# Minibinder variants against Tail protein

Target, Tail protein: MAIGDVYADIQSIGAGSYLDIQPAAGSEAVIHNVYHEGGVEIYRYDGVNNLLFATAIDAGVYAYYAFHVNNTDRIRIKNTESAAKLIGFDGIYTKVT

Starting binder: SIYRLFLVKDGRKILLEESDDKEFIEKFMEGQLKTFRKFLKKSKGKVSKKSIEAFESLHIEEN

The two are predicted to dock like this:
Amino acid sequence: MAIGDVYADIQSIGAGSYLDIQPAAGSEAVIHNVYHEGGVEIYRYDGVNNLLFATAIDAGVYAYYAFHVNNTDRIRIKNTESAAKLIGFDGIYTKVT
Amino acid sequence: SIYRLFLVKDGRKILLEESDDKEFIEKFMEGQLKTFRKFLKKSKGKVSKKSIEAFESLHIEEN
């Protein structure tokens, strides 16, 4: 794993549950896209405060210039539907261990 | 040279990433396309036409 490598994942997330975009301790990344099969809420999370940043509905891609994340200050994506839904993301590592 | 990765959505170019390293920007574009195609497959194509068209418009410009 090196700076500039793609950081990406896709998971099935249960109703009301979160996908955490949390790189390993000592790593940092910039996230550009969130992929969602249903309604989601996107939060900035620092381990204590969970601050709603954006929402999206239906199936699609939420594209944003940049979400900077590290192990503690990160993005969480909540599945707001009543069934499990796919949620994914991609971005680029900007710091690695 | 500076390389910039764009997608086009609703007639507007959206800058996604830029770098003076061509290999870096190409790797990122390929990574996004791979992630999007994987998402399409897993979701059985349940993705908006606008999102599909936007990702089909991904391209790199050199300045």
């Amino acid at each position: 794993m090196a700076i500039g490598d793609v950081y990406a994942d896709i998971q099935s997330i249960g109703a009301g549950s979160y996908l955490d975009i949390q790189p390993a301790a000592g790593s940092e990344a910039v996230i550009h896209n969130v992929y969602h099969e249903g309604g989601v809420e996107i939060y900035r999370y620092d381990g204590v405060n969970n601050l709603l940043f954006a929402t999206a509905i239906d199936a699609g891609v939420y594209a944003y210039y940049a979400f900077h994340v590290n192990n503690t200050d990160r993005i969480r994506i909540k599945n707001t539907e009543s069934a499990a839904k796919l949620i994914g993301f991609d971005g680029i590592y900007t710091k690695v261990t | 040279s500076i390389y910039r990765l764009f997608l086009v959505k609703d007639g507007r170019k959206i800058l996604l990433e830029e770098s003076d390293d061509k290999e870096f920007i190409e790797k990122f574009m390929e990574g996004q396309l791979k992630t999007f195609r994987k998402f399409l497959k897993k979701s059985k194509g349940k993705v908006s036409k606008k999102s599909i068209e936007a990702f089909e418009s991904l391209h790199i410009e050199e300045n």

Every structure and binding outcome described here is a computational prediction, not a measurement.

## The loops and strands

The first mutation, Val47Met, replaces a binder loop residue that only grazes target Ala59 and Gly60. The predicted outcome is a gain in binding, and the variant becomes the baseline. Met47 rests against target Gly60, and binder Phe39 adds contacts with target Ile87 and Gly88. The longer side chain probably fills space that valine cannot reach.

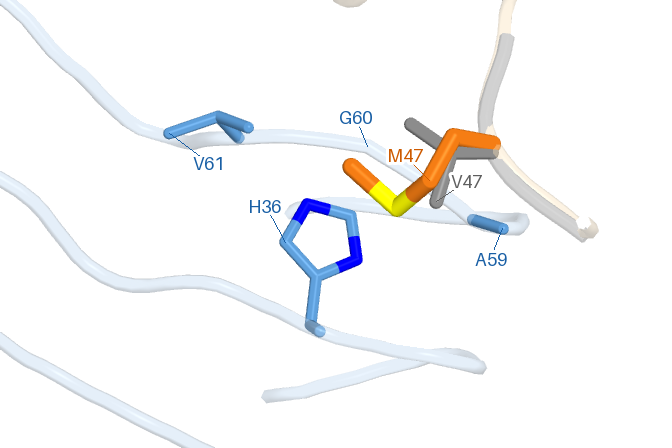
Val47Met, with the old side chain gray, the new one orange, and target His36, Ala59, Gly60 and Val61 blue. Dashes in these pictures mark polar contacts in a single prediction; a bond that most other predictions lack is treated as absent in the text.

Leu16Lys, in the binder's second strand, comes with Phe55Met in its second helix. The leucine contacts target Tyr64, and the phenylalanine target Tyr35 and Val61. Given both mutations, binding is expected to be greatly improved, and both are kept. Lys16 hydrogen-bonds to target Asn33 and the backbones of His32 and Ala63, while Met55 retains phenylalanine's partners. The new polar network is a plausible cause, though this variant cannot separate the two mutations.

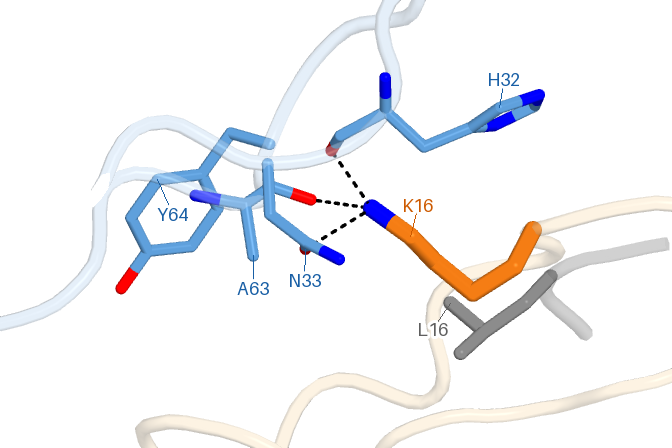
Leu16Lys beside target His32, Asn33, Ala63 and Tyr64.

The next variant pairs Glu17Tyr, at a second-strand residue touching target His32, with Met47Thr, at the loop contact with target Gly60. If both are made, predicted binding is much poorer, so the baseline stands. Tyr17 contacts target Ile92 instead, Thr47 scarcely reaches the surface, and binder Ser48 loses its backbone hydrogen bond to target Ala59. A loosened loop, the missing glutamate or both could be responsible.

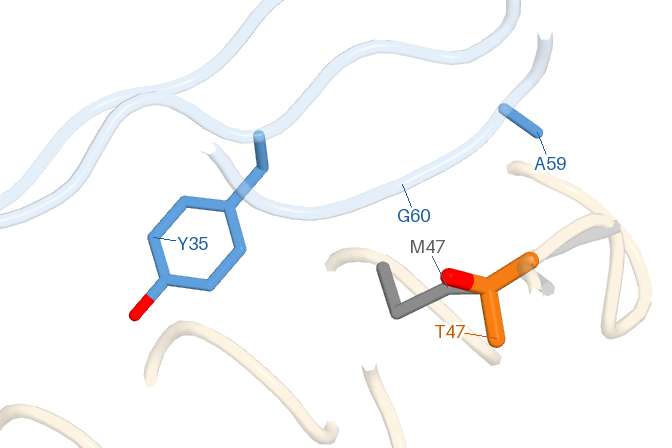
Met47Thr with target Tyr35, Ala59 and Gly60.

Asp10His alters a binder loop residue that hydrogen-bonds to target Tyr64. Against the baseline, this variant loses heavily on predicted affinity and is dropped. It cannot be placed reliably on the target, so there are no new contacts to explain the result.

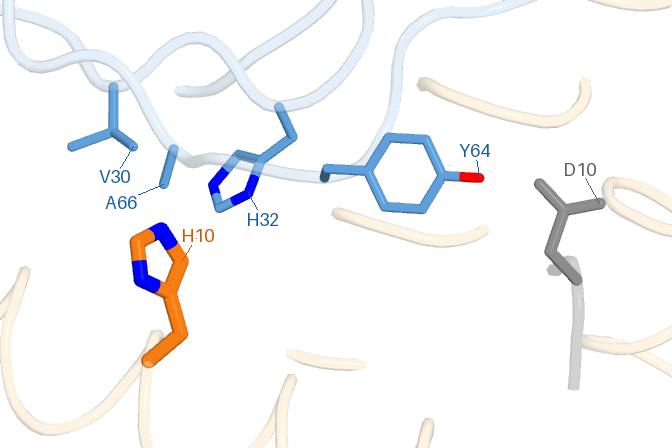
Asp10His laid onto the baseline pose, near target Val30, His32, Tyr64 and Ala66.

Lys9Tyr replaces a first-strand lysine that lies against target Tyr64 and hydrogen-bonds to the backbone of target Val61. The computed outcome is a gain in binding, and the mutation is carried forward. Tyr9 gives up the hydrogen bond but keeps the Tyr64 contact, suggesting that an uncharged, largely nonpolar side chain suits this aromatic patch.

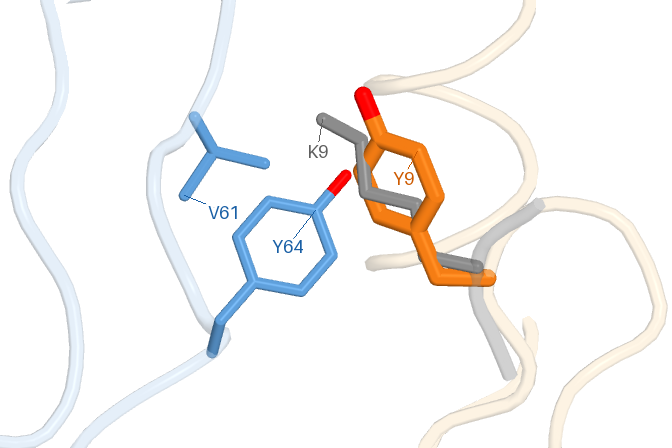
Lys9Tyr beside target Val61 and Tyr64.

## The first helix and the second strand

Phe24Trp enlarges a first-helix ring that sits on target Gly4 and Ile92. Given this mutation, modelled binding is essentially unaltered, and the baseline stays. Trp24 keeps both contacts and hydrogen-bonds to the Gly4 backbone, but the salt bridge from binder Lys27 to target Asp5 disappears. Such gains and losses may cancel.

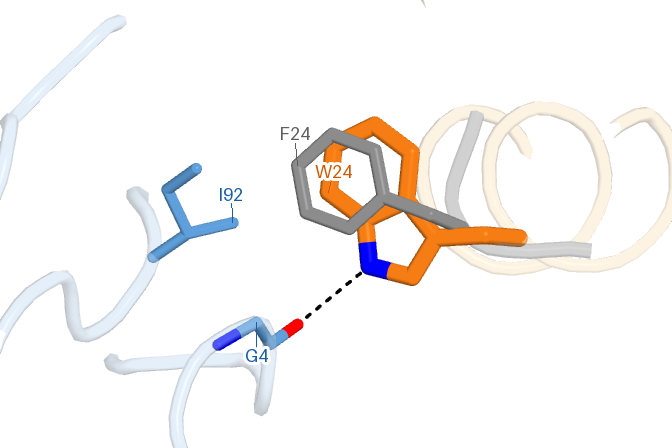
Phe24Trp with target Gly4 and Ile92.

Lys16Thr removes the binder lysine that hydrogen-bonds to target His32, Asn33 and Ala63. If it is made, binding is expected to be far poorer, so lysine remains. Thr16 forms none of these bonds and only brushes His32. Lysine's reach and terminal amine probably matter here, since threonine and the original leucine both lack them.

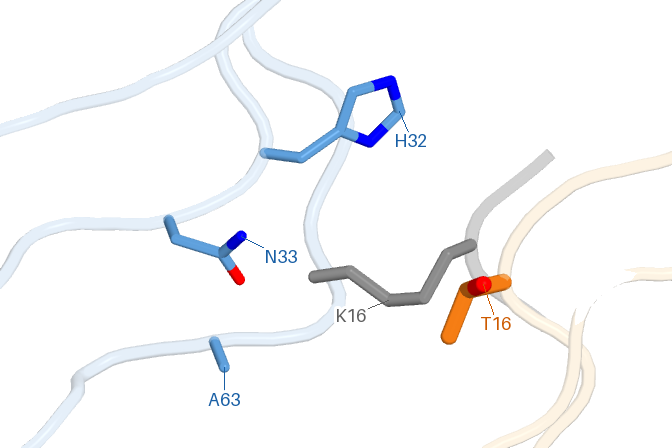
Lys16Thr near target His32, Asn33 and Ala63.

Gln32Asn shortens a first-helix residue that hydrogen-bonds to target Asn33 and Tyr35 and leans on target Asp90. Against the baseline, the variant loses on computed affinity and is set aside. Asn32 keeps the hydrogen bonds but no longer meets Asp90, suggesting that glutamine's extra methylene provides useful packing.

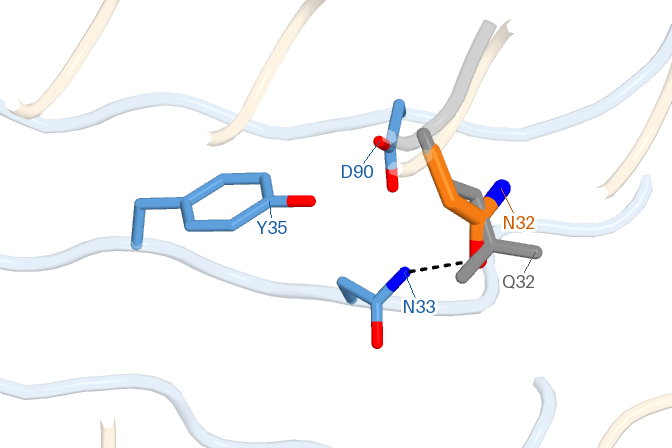
Gln32Asn among target Asn33, Tyr35 and Asp90.

Further along that helix, Lys42Arg changes a residue resting on target Ile10. The predicted outcome is no real change in binding, and lysine is retained. Arg42 adds a hydrogen bond to the Ile10 backbone and a contact with target Leu86. The cost of ordering a flexible side chain may offset these additions.

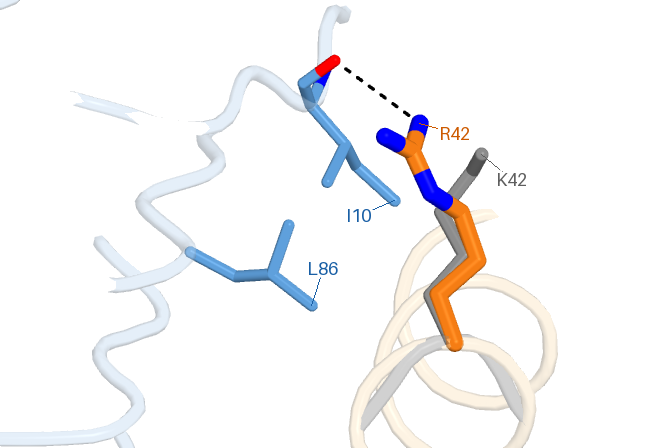
Lys42Arg beside target Ile10 and Leu86.

Glu17Trp replaces the second-strand glutamate, which in this baseline only skims target His32 and Ile92. Given this mutation, expected binding is diminished, and it is not kept. Trp17 settles against both residues, while binder Phe28 loses contact with target Gly91. The bulky ring may disturb neighbouring packing, which would also fit the variant containing Tyr17.

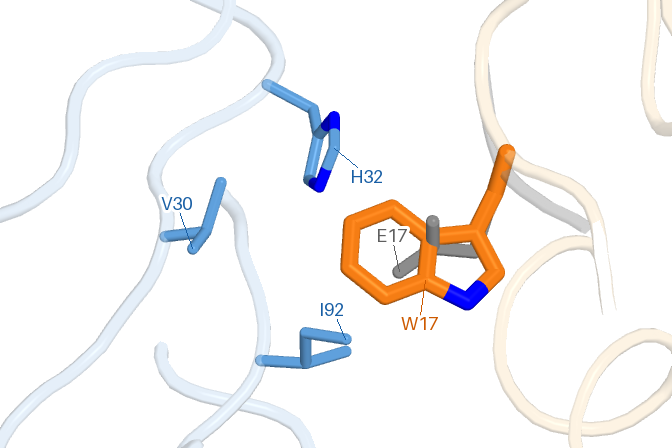
Glu17Trp with target Val30, His32 and Ile92.

Phe39Leu removes a first-helix ring nestled among target Ile10, Tyr35, His36, Glu37, Leu86, Ile87 and Gly88. If it is made, modelled binding is much poorer, so phenylalanine stays. Leu39 reaches only Tyr35, Glu37 and Leu86, and binder Thr35 and Phe36 also lose contacts. Leucine seems too small to fill this pocket and support the surrounding helix.

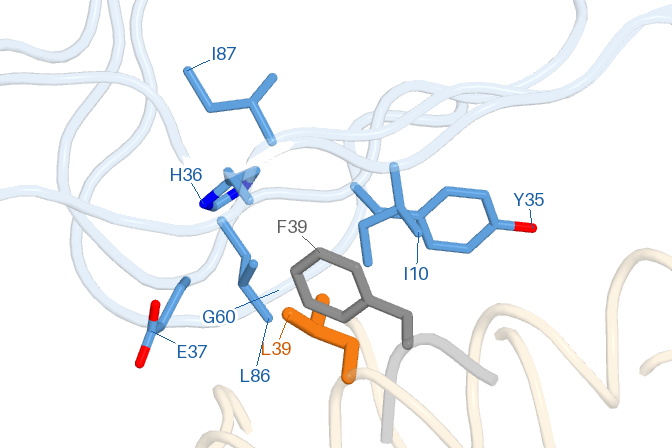
Phe39Leu among target Ile10, Tyr35, His36, Glu37, Leu86 and Ile87.

Phe28Val shrinks another ring on that helix, one touching target His32, Gly91 and Ile92. Against the baseline, the variant wins on predicted affinity and replaces it. Val28 touches only Ile92, but binder Lys16 and Glu17 now pack against target His32, with Glu17 also forming a hydrogen bond. Less bulk may let the second strand fit more closely around the histidine.

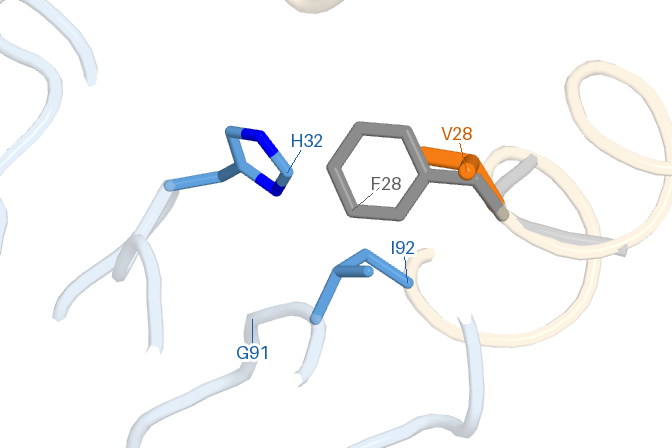
Phe28Val beside target His32, Gly91 and Ile92.

## The Tyr64 patch, the helix face and their surroundings

Tyr9Ile replaces the binder's first-strand ring that lies on target Tyr64. The modelled outcome is no real change in binding, leaving the baseline in place. Ile9 maintains the contact, so an aromatic ring appears unnecessary. Nearby, binder Asp10 gains a hydrogen bond to Tyr64, while binder Ile14 loses contact with it.

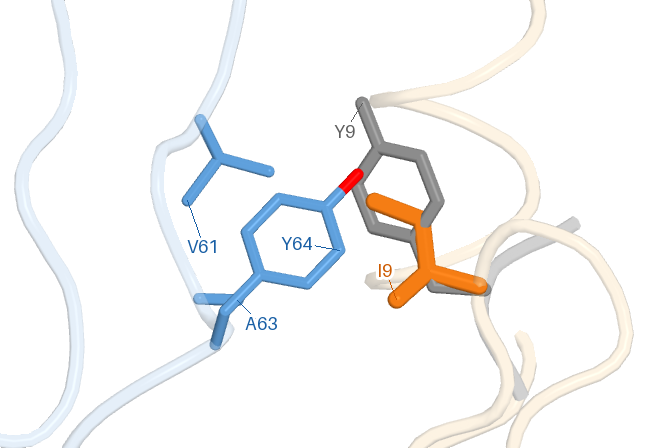
Tyr9Ile with target Val61, Ala63 and Tyr64.

Gly31Ile adds a side chain where the first helix makes only faint contact with target Val6 and Asp90. Given this addition, predicted binding is about the same, and glycine is retained. Ile31 packs against Val6, but binder Gln32 loses its hydrogen bond to target His32 amid other rearrangements, which may offset the new contact.

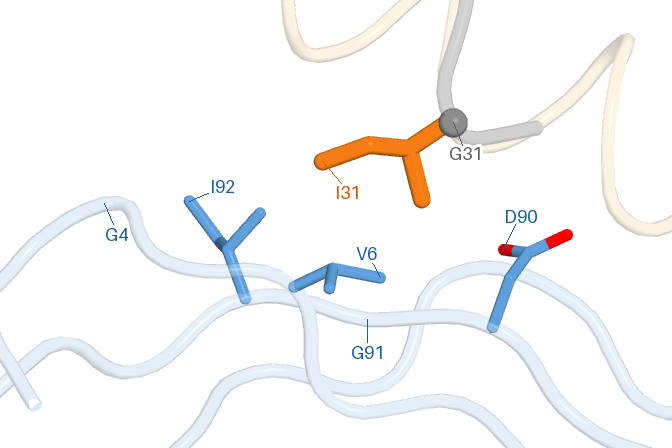
Gly31Ile near target Gly4, Val6, Asp90, Gly91 and Ile92.

Tyr9Met again replaces the binder tyrosine facing target Tyr64. If it is made, binding is expected to be comparable, so the baseline keeps tyrosine. Met9 also rests on Tyr64. The similar showing of tyrosine, isoleucine and methionine suggests that uncharged packing surface matters more here than exact shape.

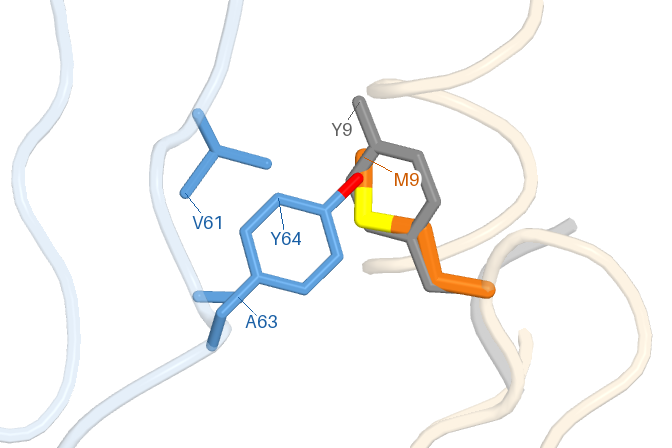
Tyr9Met beside target Val61, Ala63 and Tyr64.

Glu17Ala removes the second-strand glutamate now hydrogen-bonded to target His32, and the accompanying Lys46Gln neutralizes a binder loop charge near the similarly charged target Lys85. Against the baseline, the pair loses on computed affinity and is dropped. Ala17 has no stable target contact, and Gln46 merely grazes target Ala59. Losing the histidine interaction may outweigh any relief of repulsion, but neither mutation is tested alone.

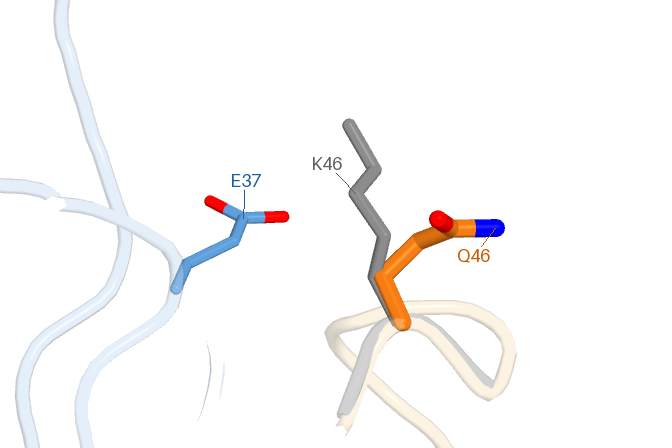
Lys46Gln shown with target Glu37.

Gln32Arg replaces the first-helix glutamine that now hydrogen-bonds to target His32, Asn33 and Tyr35 and contacts target Asp90. The predicted outcome is a large loss of binding, so glutamine stays. Arg32 forms a salt bridge with Asp90 and still bonds to His32, but its bonds to Asn33 and Tyr35 are gone. With asparagine apparently too short and arginine too long or too charged, this site seems closely matched to glutamine.

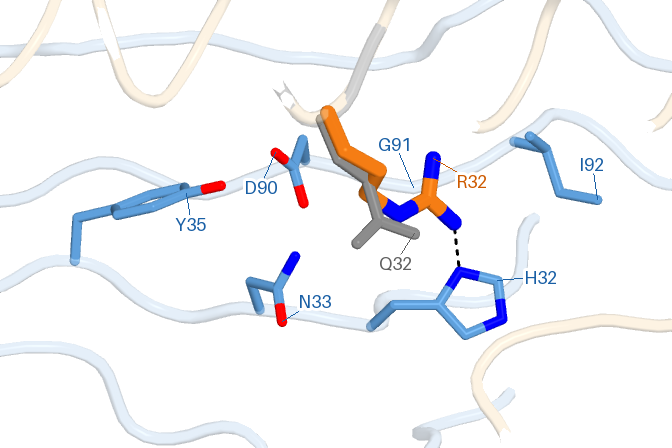
Gln32Arg among target His32, Asn33, Tyr35, Asp90 and Gly91.

## The whole interface

The best design carries Lys9Tyr, Leu16Lys, Phe28Val, Val47Met and Phe55Met. It is predicted to bind far better than the starting binder, and its interface is modelled with confidence.

Final binder: SIYRLFLVYDGRKILKEESDDKEFIEKVMEGQLKTFRKFLKKSKGKMSKKSIEAMESLHIEEN

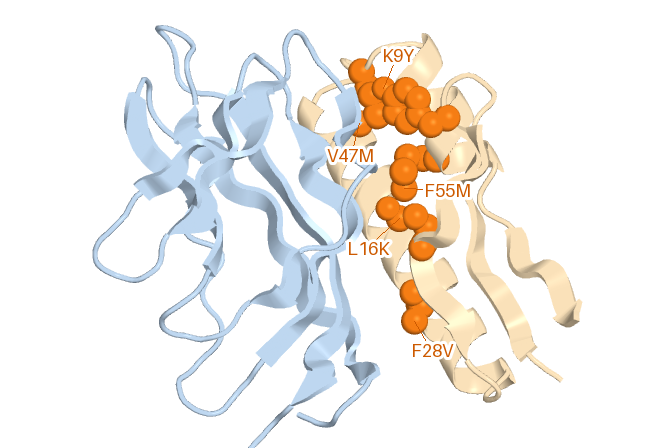
The final complex, with the target pale blue, the binder pale orange and side chains that differ from the start as orange spheres.

The predictions favor a binder built around Phe39, Lys16 and Gln32. Position 39 calls for a large ring in the pocket lined by target Ile10, Tyr35 and Leu86. Position 16 calls for a long hydrogen-bond donor reaching target His32, Asn33 and Ala63, and position 32 for a neutral amide long enough to span target Asn33 and Asp90.

In supporting binder positions, the predictions favor methionine at 47 against target Gly60, a compact valine at 28, and an uncharged packing residue at 9 against target Tyr64. Binder Asp10 and Glu17 are best retained, while the separate contribution of Met55 is unresolved. The changes to avoid are shorter side chains at 16, 32 or 39, arginine at 32, histidine at 10 and a bulky aromatic at 17. The larger side chains tried at 24, 31 and 42 add local contacts without improving predicted binding.